# Fitting a nanobody to an Ig-like domain of human Protogenin

The surface this nanobody covers on human Protogenin spans several strands of an Ig-like domain and the loops beside them. Valines, prolines, a leucine and a methionine offer nonpolar surface, while threonines, arginines and exposed backbone offer hydrogen bonds.

Target sequence: SAFEVQPISTEVHEGGVARFACKISSHPPAVITWEFNRTTLPMTMDRITALPTGVLQIYDVSQRDSGNYRCIAATVAHRRKSMEASLT

Starting binder: QVQLQESGGGLVQAGGSLRLSCAASGFTDSNYFMGWYRQAPGKEREFVAWINSGGFSLYADSVKGRFTISRDNAKNTVYLQMNSLKPEDTAVYYCARVSVTTDQTDFYWGQGTQVTVSS

In silico complex, binder last:
């Protein structure tokens, strides 16, 4: 029920790659999505890869990506939010 | 009104193949997962495969290498290609779509299609 891996705050130079991970054990497997500043991140953005395994990567980071990230893990029975992790 | 319509189920001998389809209509979400669960008699409904709106997929271990999920965005339809079918794959297969927003996660289900694999 608790997250086994929480996203961790990180500092990334402009142009670099930011990576966040979350992991929760659940049965059946949870759907994993990500939020930026408490707004759902679209899964169709060209610089952002959100894998169903719980990894978020942001390529070519700029100041506009600075903020707080968290993952949402959901099943039919429950919805859980990770701790927030900052990108600076 | 939202709707999920499954098709493609049937009876097949072990080792055979089937392709399931699920057409979605009435949805306005842009951030979703869509895929398949199955339920055999006397068992709980179990995850089979998802594809998300970004095109990434996840499979249950029991079907990896045999099943392939894909989508046709123009038709708003996902497909499950099921190869090398086993009697253990016999179940009602339910299409599911999960819409995710900041405040809630909504699960939508189709009515199900029967897949029967004979030995």
């Amino acid at each position: 029920s608790a997250f086994e891996v929480q996203p961790i705050s990180t500092e990334v130079h402009e142009g670099g790659v930011a990576r966040f991970a979350c992991k929760i054990s659940s049965h059946p497997p949870a759907v994993i999505t990500w939020e930026f500043n408490r707004t759902t991140l679209p899964m169709t953005m060209d610089r952002i890869t959100a894998l169903p395994t719980g990894v978020l990567q942001i390529y070519d980071v700029s100041q506009r990506d600075s903020g707080n990230y968290r993952c949402i893990a959901a099943t039919v029975a429950h919805r859980r939010k990770s701790m927030e992790a900052s990108l600076t | 009104q939202v709707q999920l319509q499954e098709s493609g189920g049937g009876l097949v001998q072990a080792g055979g193949s089937l392709r399931l389809s699920c057409a979605a209509s009435g949805f306005t979400d842009s951030n979703y997962f869509m895929g398949w669960y199955r339920q055999a008699p006397g068992k709980e409904r179990e995850f089979v495969a998802w594809i998300n709106s970004g095109g990434f997929s996840l499979y249950a271990d029991s079907v990896k290498g045999r099943f392939t999920i894909s989508r046709d965005n123009a038709k708003n339809t996902v497909y499950l290609q099921m190869n090398s079918l086993k009697p253990e794959d016999t179940a009602v297969y339910y299409c599911a779509r999960v819409s995710v927003t900041t405040d809630q996660t909504d699960f939508y289900w189709g009515q199900g299609t029967q897949v029967t694999v004979s030995s």

Numbering is sequential along each chain and follows no antibody scheme. In the starting binder, CDR1 lies against target V31, T33, T40 and M43, and CDR2 against target V31, M43, T49, L51 and P52. CDR3 reaches target T33, R38, T40, A74 to V76 and R79, while framework residue F47 meets target P29.

Each step ranks a variant against the running best from which it is made. All structures and binding changes here are computational predictions, not experimental observations.

## Step 1: Y32Q/S53T/F107H

After Y32Q/S53T/F107H, the binder is predicted to show a large loss in affinity relative to the starting design. Binder Y32 and S53 originally only graze the target around M43, whereas F107 rests on target T75 and V76. The variant cannot be placed reliably, so its contacts are unknown. A smaller, more polar histidine may cover that patch poorly, but the three changes cannot be separated. The starting design remains the running best.

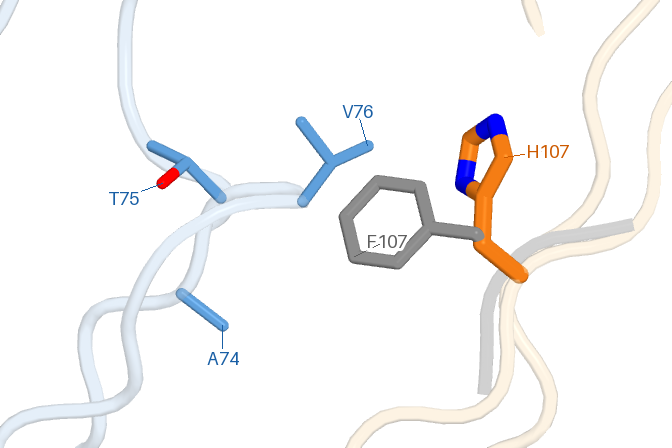
F107H overlaid on the earlier pose near target A74, T75 and V76, with the old side chain gray, the new one orange and target residues blue. Only one of the repeated predictions is pictured each time, with dashes for its possible hydrogen bonds; the text goes by what most predictions agree on, which may be fewer bonds.

## Step 2: T102I/Q104Y

T102I/Q104Y is predicted to weaken binding greatly. In the running best, binder T102 hydrogen-bonds to the backbone of target R38, and its own backbone bonds to target T40 and R79. The backbone of binder Q104 also bonds to R79. No dependable pose emerges for the variant. Isoleucine removes a hydroxyl and tyrosine adds a bulky ring, and either could disturb this polar stretch of CDR3. Neither is kept.

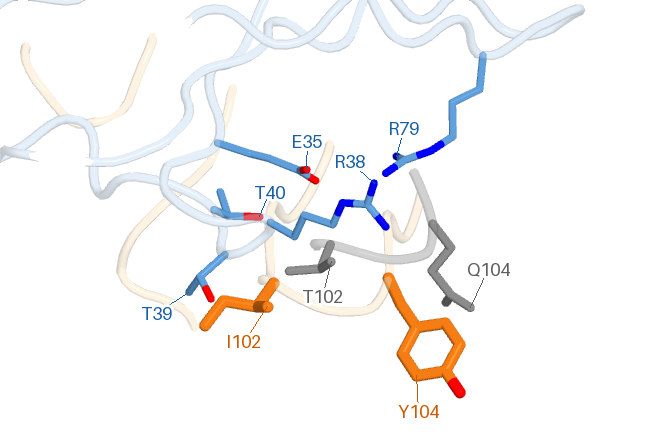
T102I/Q104Y overlaid on the earlier pose near target E35, R38, T40 and R79.

## Step 3: N52L/T102H

Relative to the running best, N52L/T102H is expected to disfavor complex formation. Binder N52 sits against target M43, and T102 bonds to target R38, T40 and R79. Leucine would remove a polar amide from CDR2, and histidine would put a ring in place of a small hydroxyl side chain. The variant's placement is too uncertain to say which matters, and both are dropped.

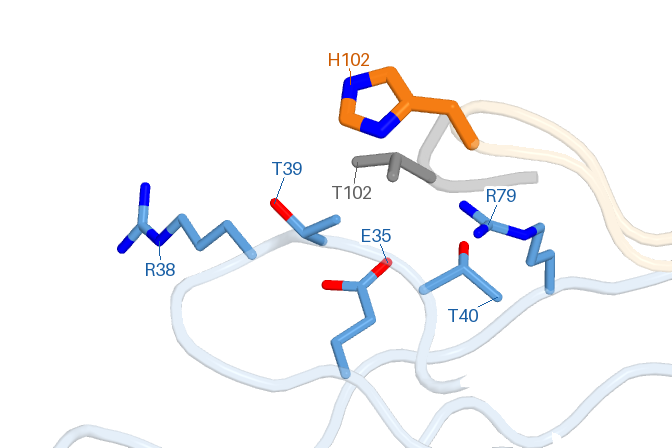
T102H with target E35, R38, T40 and R79.

## Step 4: F33Y/T102S/Q104D

The predicted grip of the F33Y/T102S/Q104D variant on the target tightens. Binder F33 lies against target V31, T33 and M43. Y33 keeps V31 and M43, exchanges T33 for target I32 and P52, and adds a hydrogen bond to the I32 backbone. Tyrosine can suit such a site because its ring covers nonpolar surface while its hydroxyl meets a polar partner.

Binder S102 loses the bond to target R38 but keeps the backbone bonds, and D104 retains its backbone bond to target R79. Y33 is a plausible source of the gain, though this step does not isolate it. All three changes enter the running best.

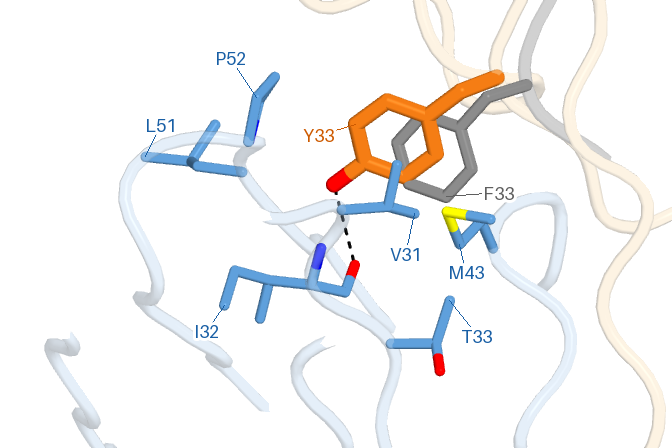
F33Y among target V31, I32, T33, M43 and P52.

## Step 5: G54I/F107Y

Two changes are made to the binder: G54I/F107Y. The predicted outcome for binding is a steep decline. Binder I54 presses against target M43 and T44, which glycine hardly reaches. Y107 keeps the contacts with target T75 and V76 and adds a hydrogen bond to the backbone of target A74.

These added contacts do not explain the loss. Glycine may permit a CDR2 turn that isoleucine strains, or the new hydroxyl may be costly to bury. The running best stands.

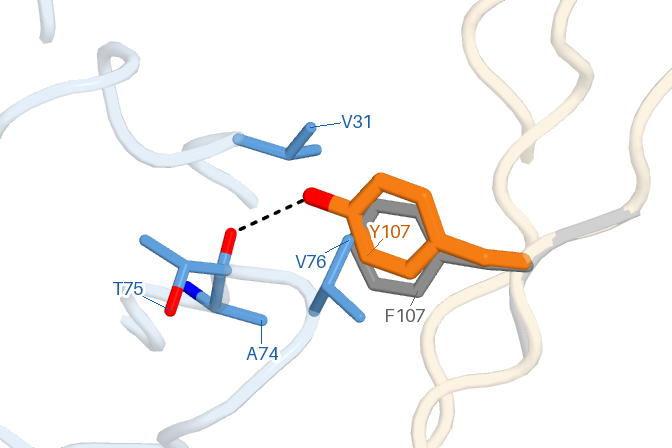
F107Y beside target V31, A74, T75 and V76.

## Step 6: N31E/T105N/F107K

After N31E/T105N/F107K, the binder is expected to show a large loss in affinity. Binder N31 in the running best bonds to the backbone of target L41 and M43. T105 touches target A74 and bonds to R79, and F107 covers target T75 and V76. The variant has no trustworthy pose. Altering three engaged side chains, two of them to charged ones, probably spoils the fit, and none is carried forward.

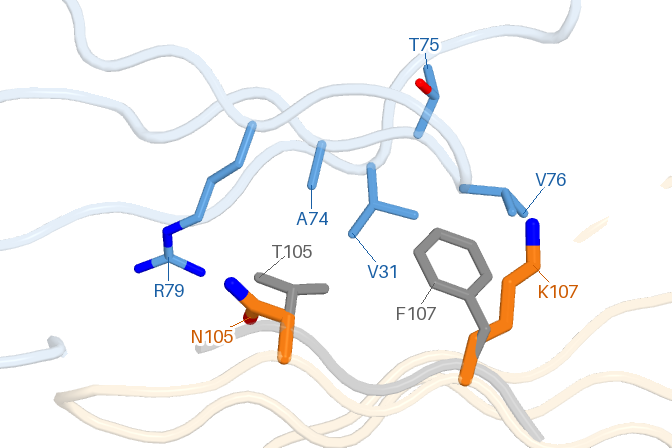
F107K and T105N overlaid on the earlier pose near target A74, T75, V76 and R79.

## Step 7: S53V

S53V is computed to weaken binding. Binder S53 only brushes target M43 and T44, while valine settles against both, and the backbone of binder T101 gains a bond to target T40. The contacts alone do not account for the result. Perhaps this CDR2 position prefers a small residue that stays hydrated. Serine is retained.

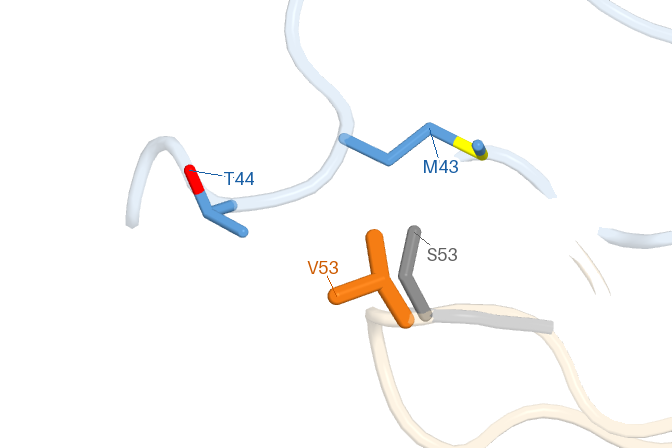
S53V next to target M43 and T44.

## Step 8: Y33F

Relative to the running best, Y33F is predicted to disfavor complex formation. Phenylalanine keeps the contacts with target V31, I32, M43 and P52 and adds target T33, but it loses the hydrogen bond to the I32 backbone. Since only the hydroxyl is removed, this comparison isolates its value and suggests that the bond contributes to the gain in step 4. Binder Y33 stays.

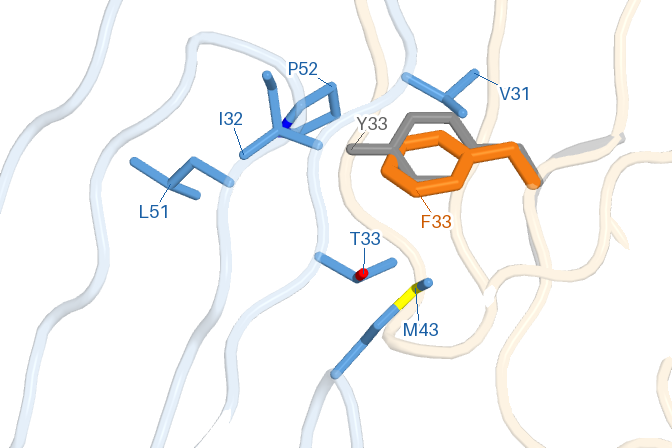
Y33F among target V31, I32, T33, M43 and P52.

## Step 9: D104E

The modelled grip of the D104E variant neither tightens nor loosens appreciably. Binder D104 bonds through its backbone to target R79, whereas E104 makes only glancing contact with it. Glutamate preserves the negative charge near the arginine, which may help explain why the lost bond costs so little. The running best keeps D104.

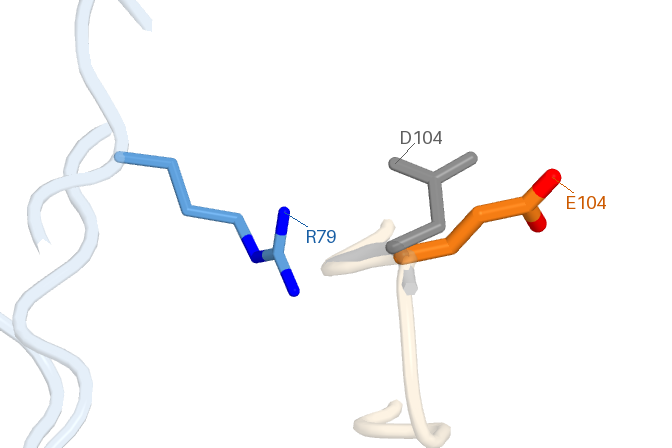
D104E beside target R79.

## Step 10: N52Q/F56G/D104E

The binder receives N52Q/F56G/D104E, and the predicted outcome for binding is a sharp decline. Binder N52 in the running best touches target M43 and bonds to the backbone of target A50, while F56 covers target T49, L51 and P52. The variant cannot be positioned with confidence.

Because D104E alone is about neutral, suspicion falls on CDR2. Glycine removes a whole ring, and the longer glutamine may misplace the amide. The variant is set aside.

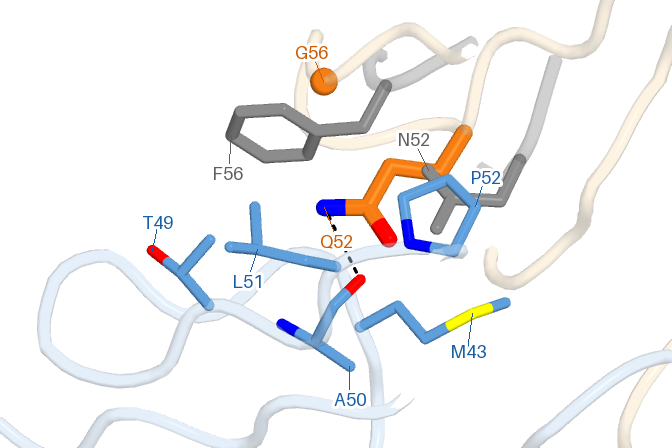
N52Q and F56G with target M43, T49, A50, L51 and P52.

## Step 11: F56W

After F56W, the binder is predicted to show about the same affinity as the running best. Tryptophan lies on target T49, L51 and P52, just as phenylalanine does. This patch seems to accept either aromatic ring, with no further partner for the larger one. Binder F56 is retained.

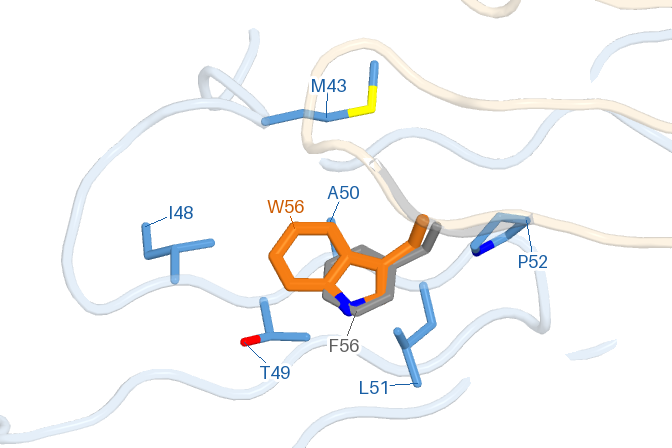
F56W against target T49, L51, P52 and their neighbors.

## Step 12: N31W

N31W is predicted to weaken binding severely. Binder N31 touches target M43 and bonds to the backbone of both L41 and M43. Tryptophan keeps the L41 bond and spreads over target T33, P42 and M43, but loses the M43 bond. A compact amide probably matches this exposed backbone better than a bulky ring does, despite the ring's wider reach. N31 stays.

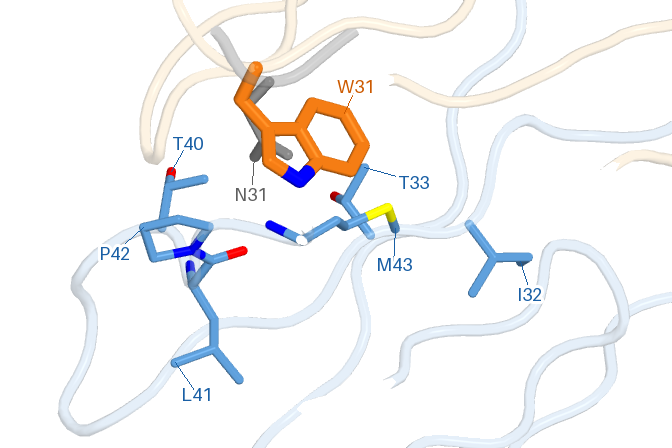
N31W near target T33, L41, P42 and M43.

## Step 13: D103E/D104Q

Relative to the running best, D103E/D104Q is expected to favor complex formation. Binder residue 103 only skims target R79 as either acid, and residue 104, now back to its starting glutamine, keeps its backbone bond to R79.

The contacts therefore leave the gain unexplained. Replacing two adjacent acids with a single longer one might ease repulsion within CDR3, but neither change is tested alone. Both join the running best.

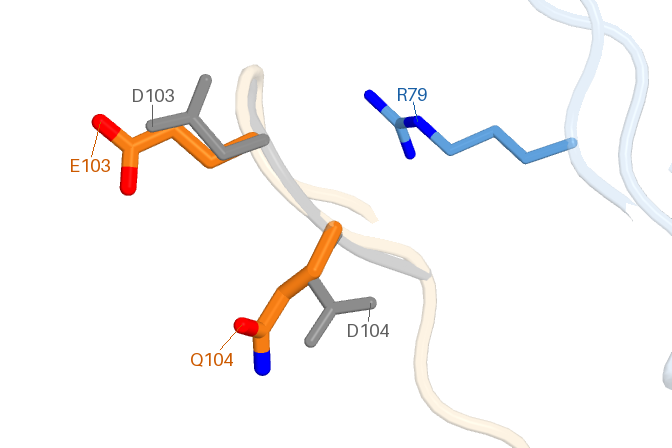
D103E/D104Q beside target R79.

## Step 14: W50M

The computed grip of the W50M variant on the target tightens. Binder W50 lies against target P29, A30 and V31, while methionine only lightly meets target A30, V31 and P52. Reduced contact does not itself explain a gain. One possibility is that a slimmer, flexible side chain relieves crowding and lets its neighbors settle. M50 is carried forward.

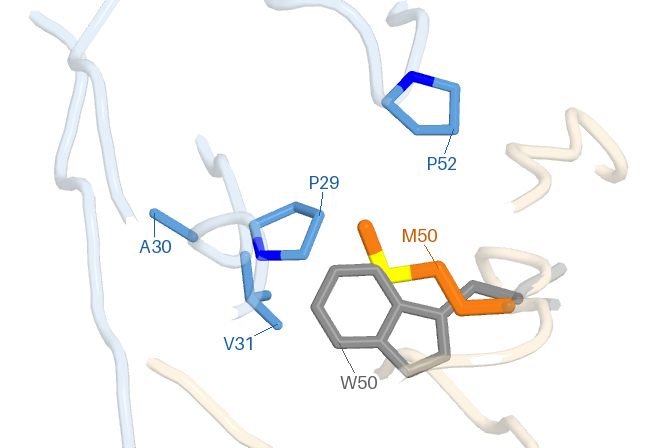
W50M near target P29, A30, V31 and P52.

## Step 15: F107I

A single change is made to the binder: F107I. The predicted outcome for binding is a large decline. F107 rests on target T75 and V76, and with isoleucine the complex has no reliable arrangement. Both side chains are nonpolar, so the shape and reach of the flat ring appear to matter. Losing phenylalanine may also contribute to the results of steps 1 and 6. F107 stays.

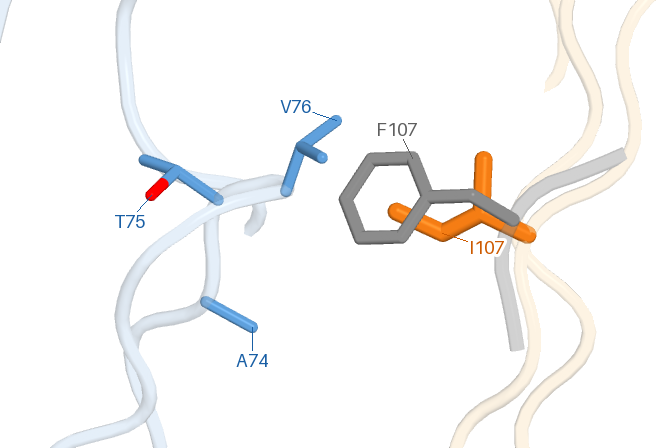
F107I overlaid on the earlier pose near target A74, T75 and V76.

## Step 16: F56G/E103G/Q104D

After F56G/E103G/Q104D, the binder is expected to lose much of its affinity. G56 scarcely reaches target L51 and P52, and G103 makes only faint contact with target E35, T40 and R79. Binder residues 101, 102 and 104 all lose their backbone bonds to R79. Binder N52 gains contact with target P52, but N31 no longer rests on target M43.

The missing ring and a more flexible CDR3 could both contribute. The running best is unchanged.

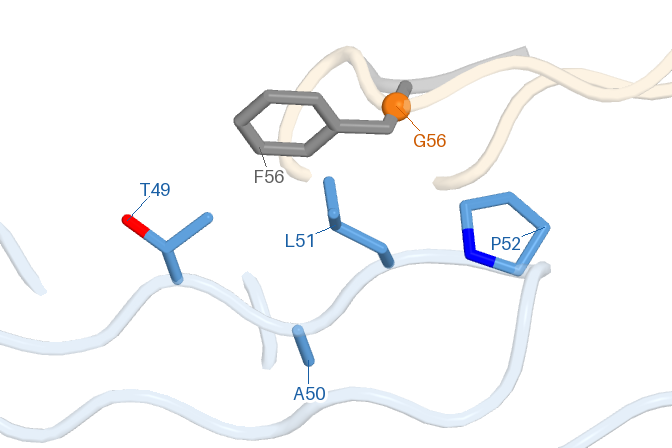
F56G with target T49, A50, L51 and P52.

## Step 17: N52S/S102R

N52S/S102R is predicted to weaken binding greatly. In the running best, binder N52 meets target M43 and the A50 backbone, while the backbone of S102 bonds to target E35 and R79. The variant's pose is unresolved. Serine may be too short to reach A50, and arginine may crowd the site or be repelled by target R38 and R79. Neither change is kept.

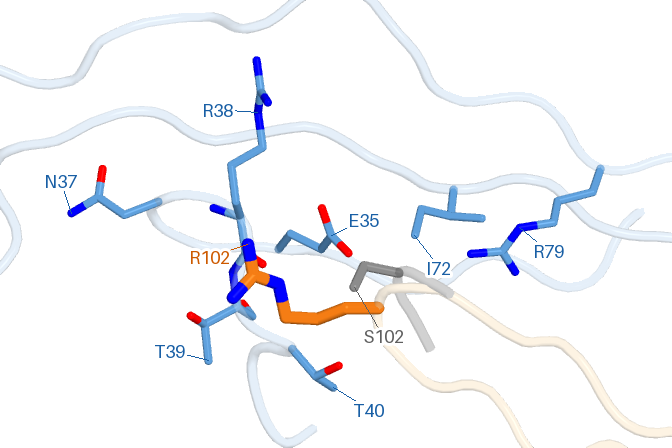
S102R overlaid on the earlier pose near target E35, R38, T40 and R79.

## The overall best: F33Y/W50M/T102S/D103E

The variant from step 14 ranks highest and is predicted to bind far better than the starting design. Its interface is modelled with confidence.

Final binder: QVQLQESGGGLVQAGGSLRLSCAASGFTDSNYYMGWYRQAPGKEREFVAMINSGGFSLYADSVKGRFTISRDNAKNTVYLQMNSLKPEDTAVYYCARVSVTSEQTDFYWGQGTQVTVSS

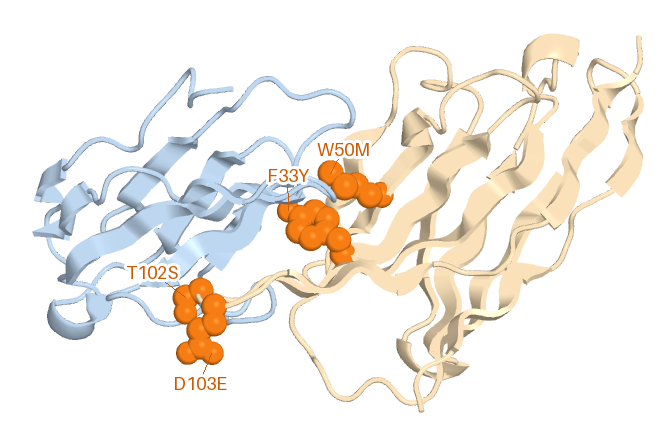
The whole final complex, with the target pale blue, the binder pale orange and side chains that differ from the start as orange spheres.

## What this target wants from a binder

The predictions favor aromatic rings at three binder positions. Tyrosine at 33 covers target V31, I32, M43 and P52 and bonds to the I32 backbone. Phenylalanine or tryptophan at 56 covers target T49, L51 and P52. Phenylalanine at 107 covers target T75 and V76, where isoleucine is no substitute.

Around these rings, the favored side chains are compact and polar: asparagines at binder 31 and 52, which bond to target backbone, and serine at 53. At binder 50, methionine is preferred to tryptophan. CDR3 holds target R79 through T105 and the backbone of residues 101, 102 and 104, and fares best with S102, E103 and Q104. The preferences at 52 and 102 to 104 rest on combined changes and are less certain.

The predictions argue against tryptophan at binder 31 and valine at 53 and, more tentatively, against glycine at 56 and large side chains at 54 or 102. Extra contact alone is a poor guide on this surface: added bulk at 31 and 53 touches more of the target yet lowers predicted binding.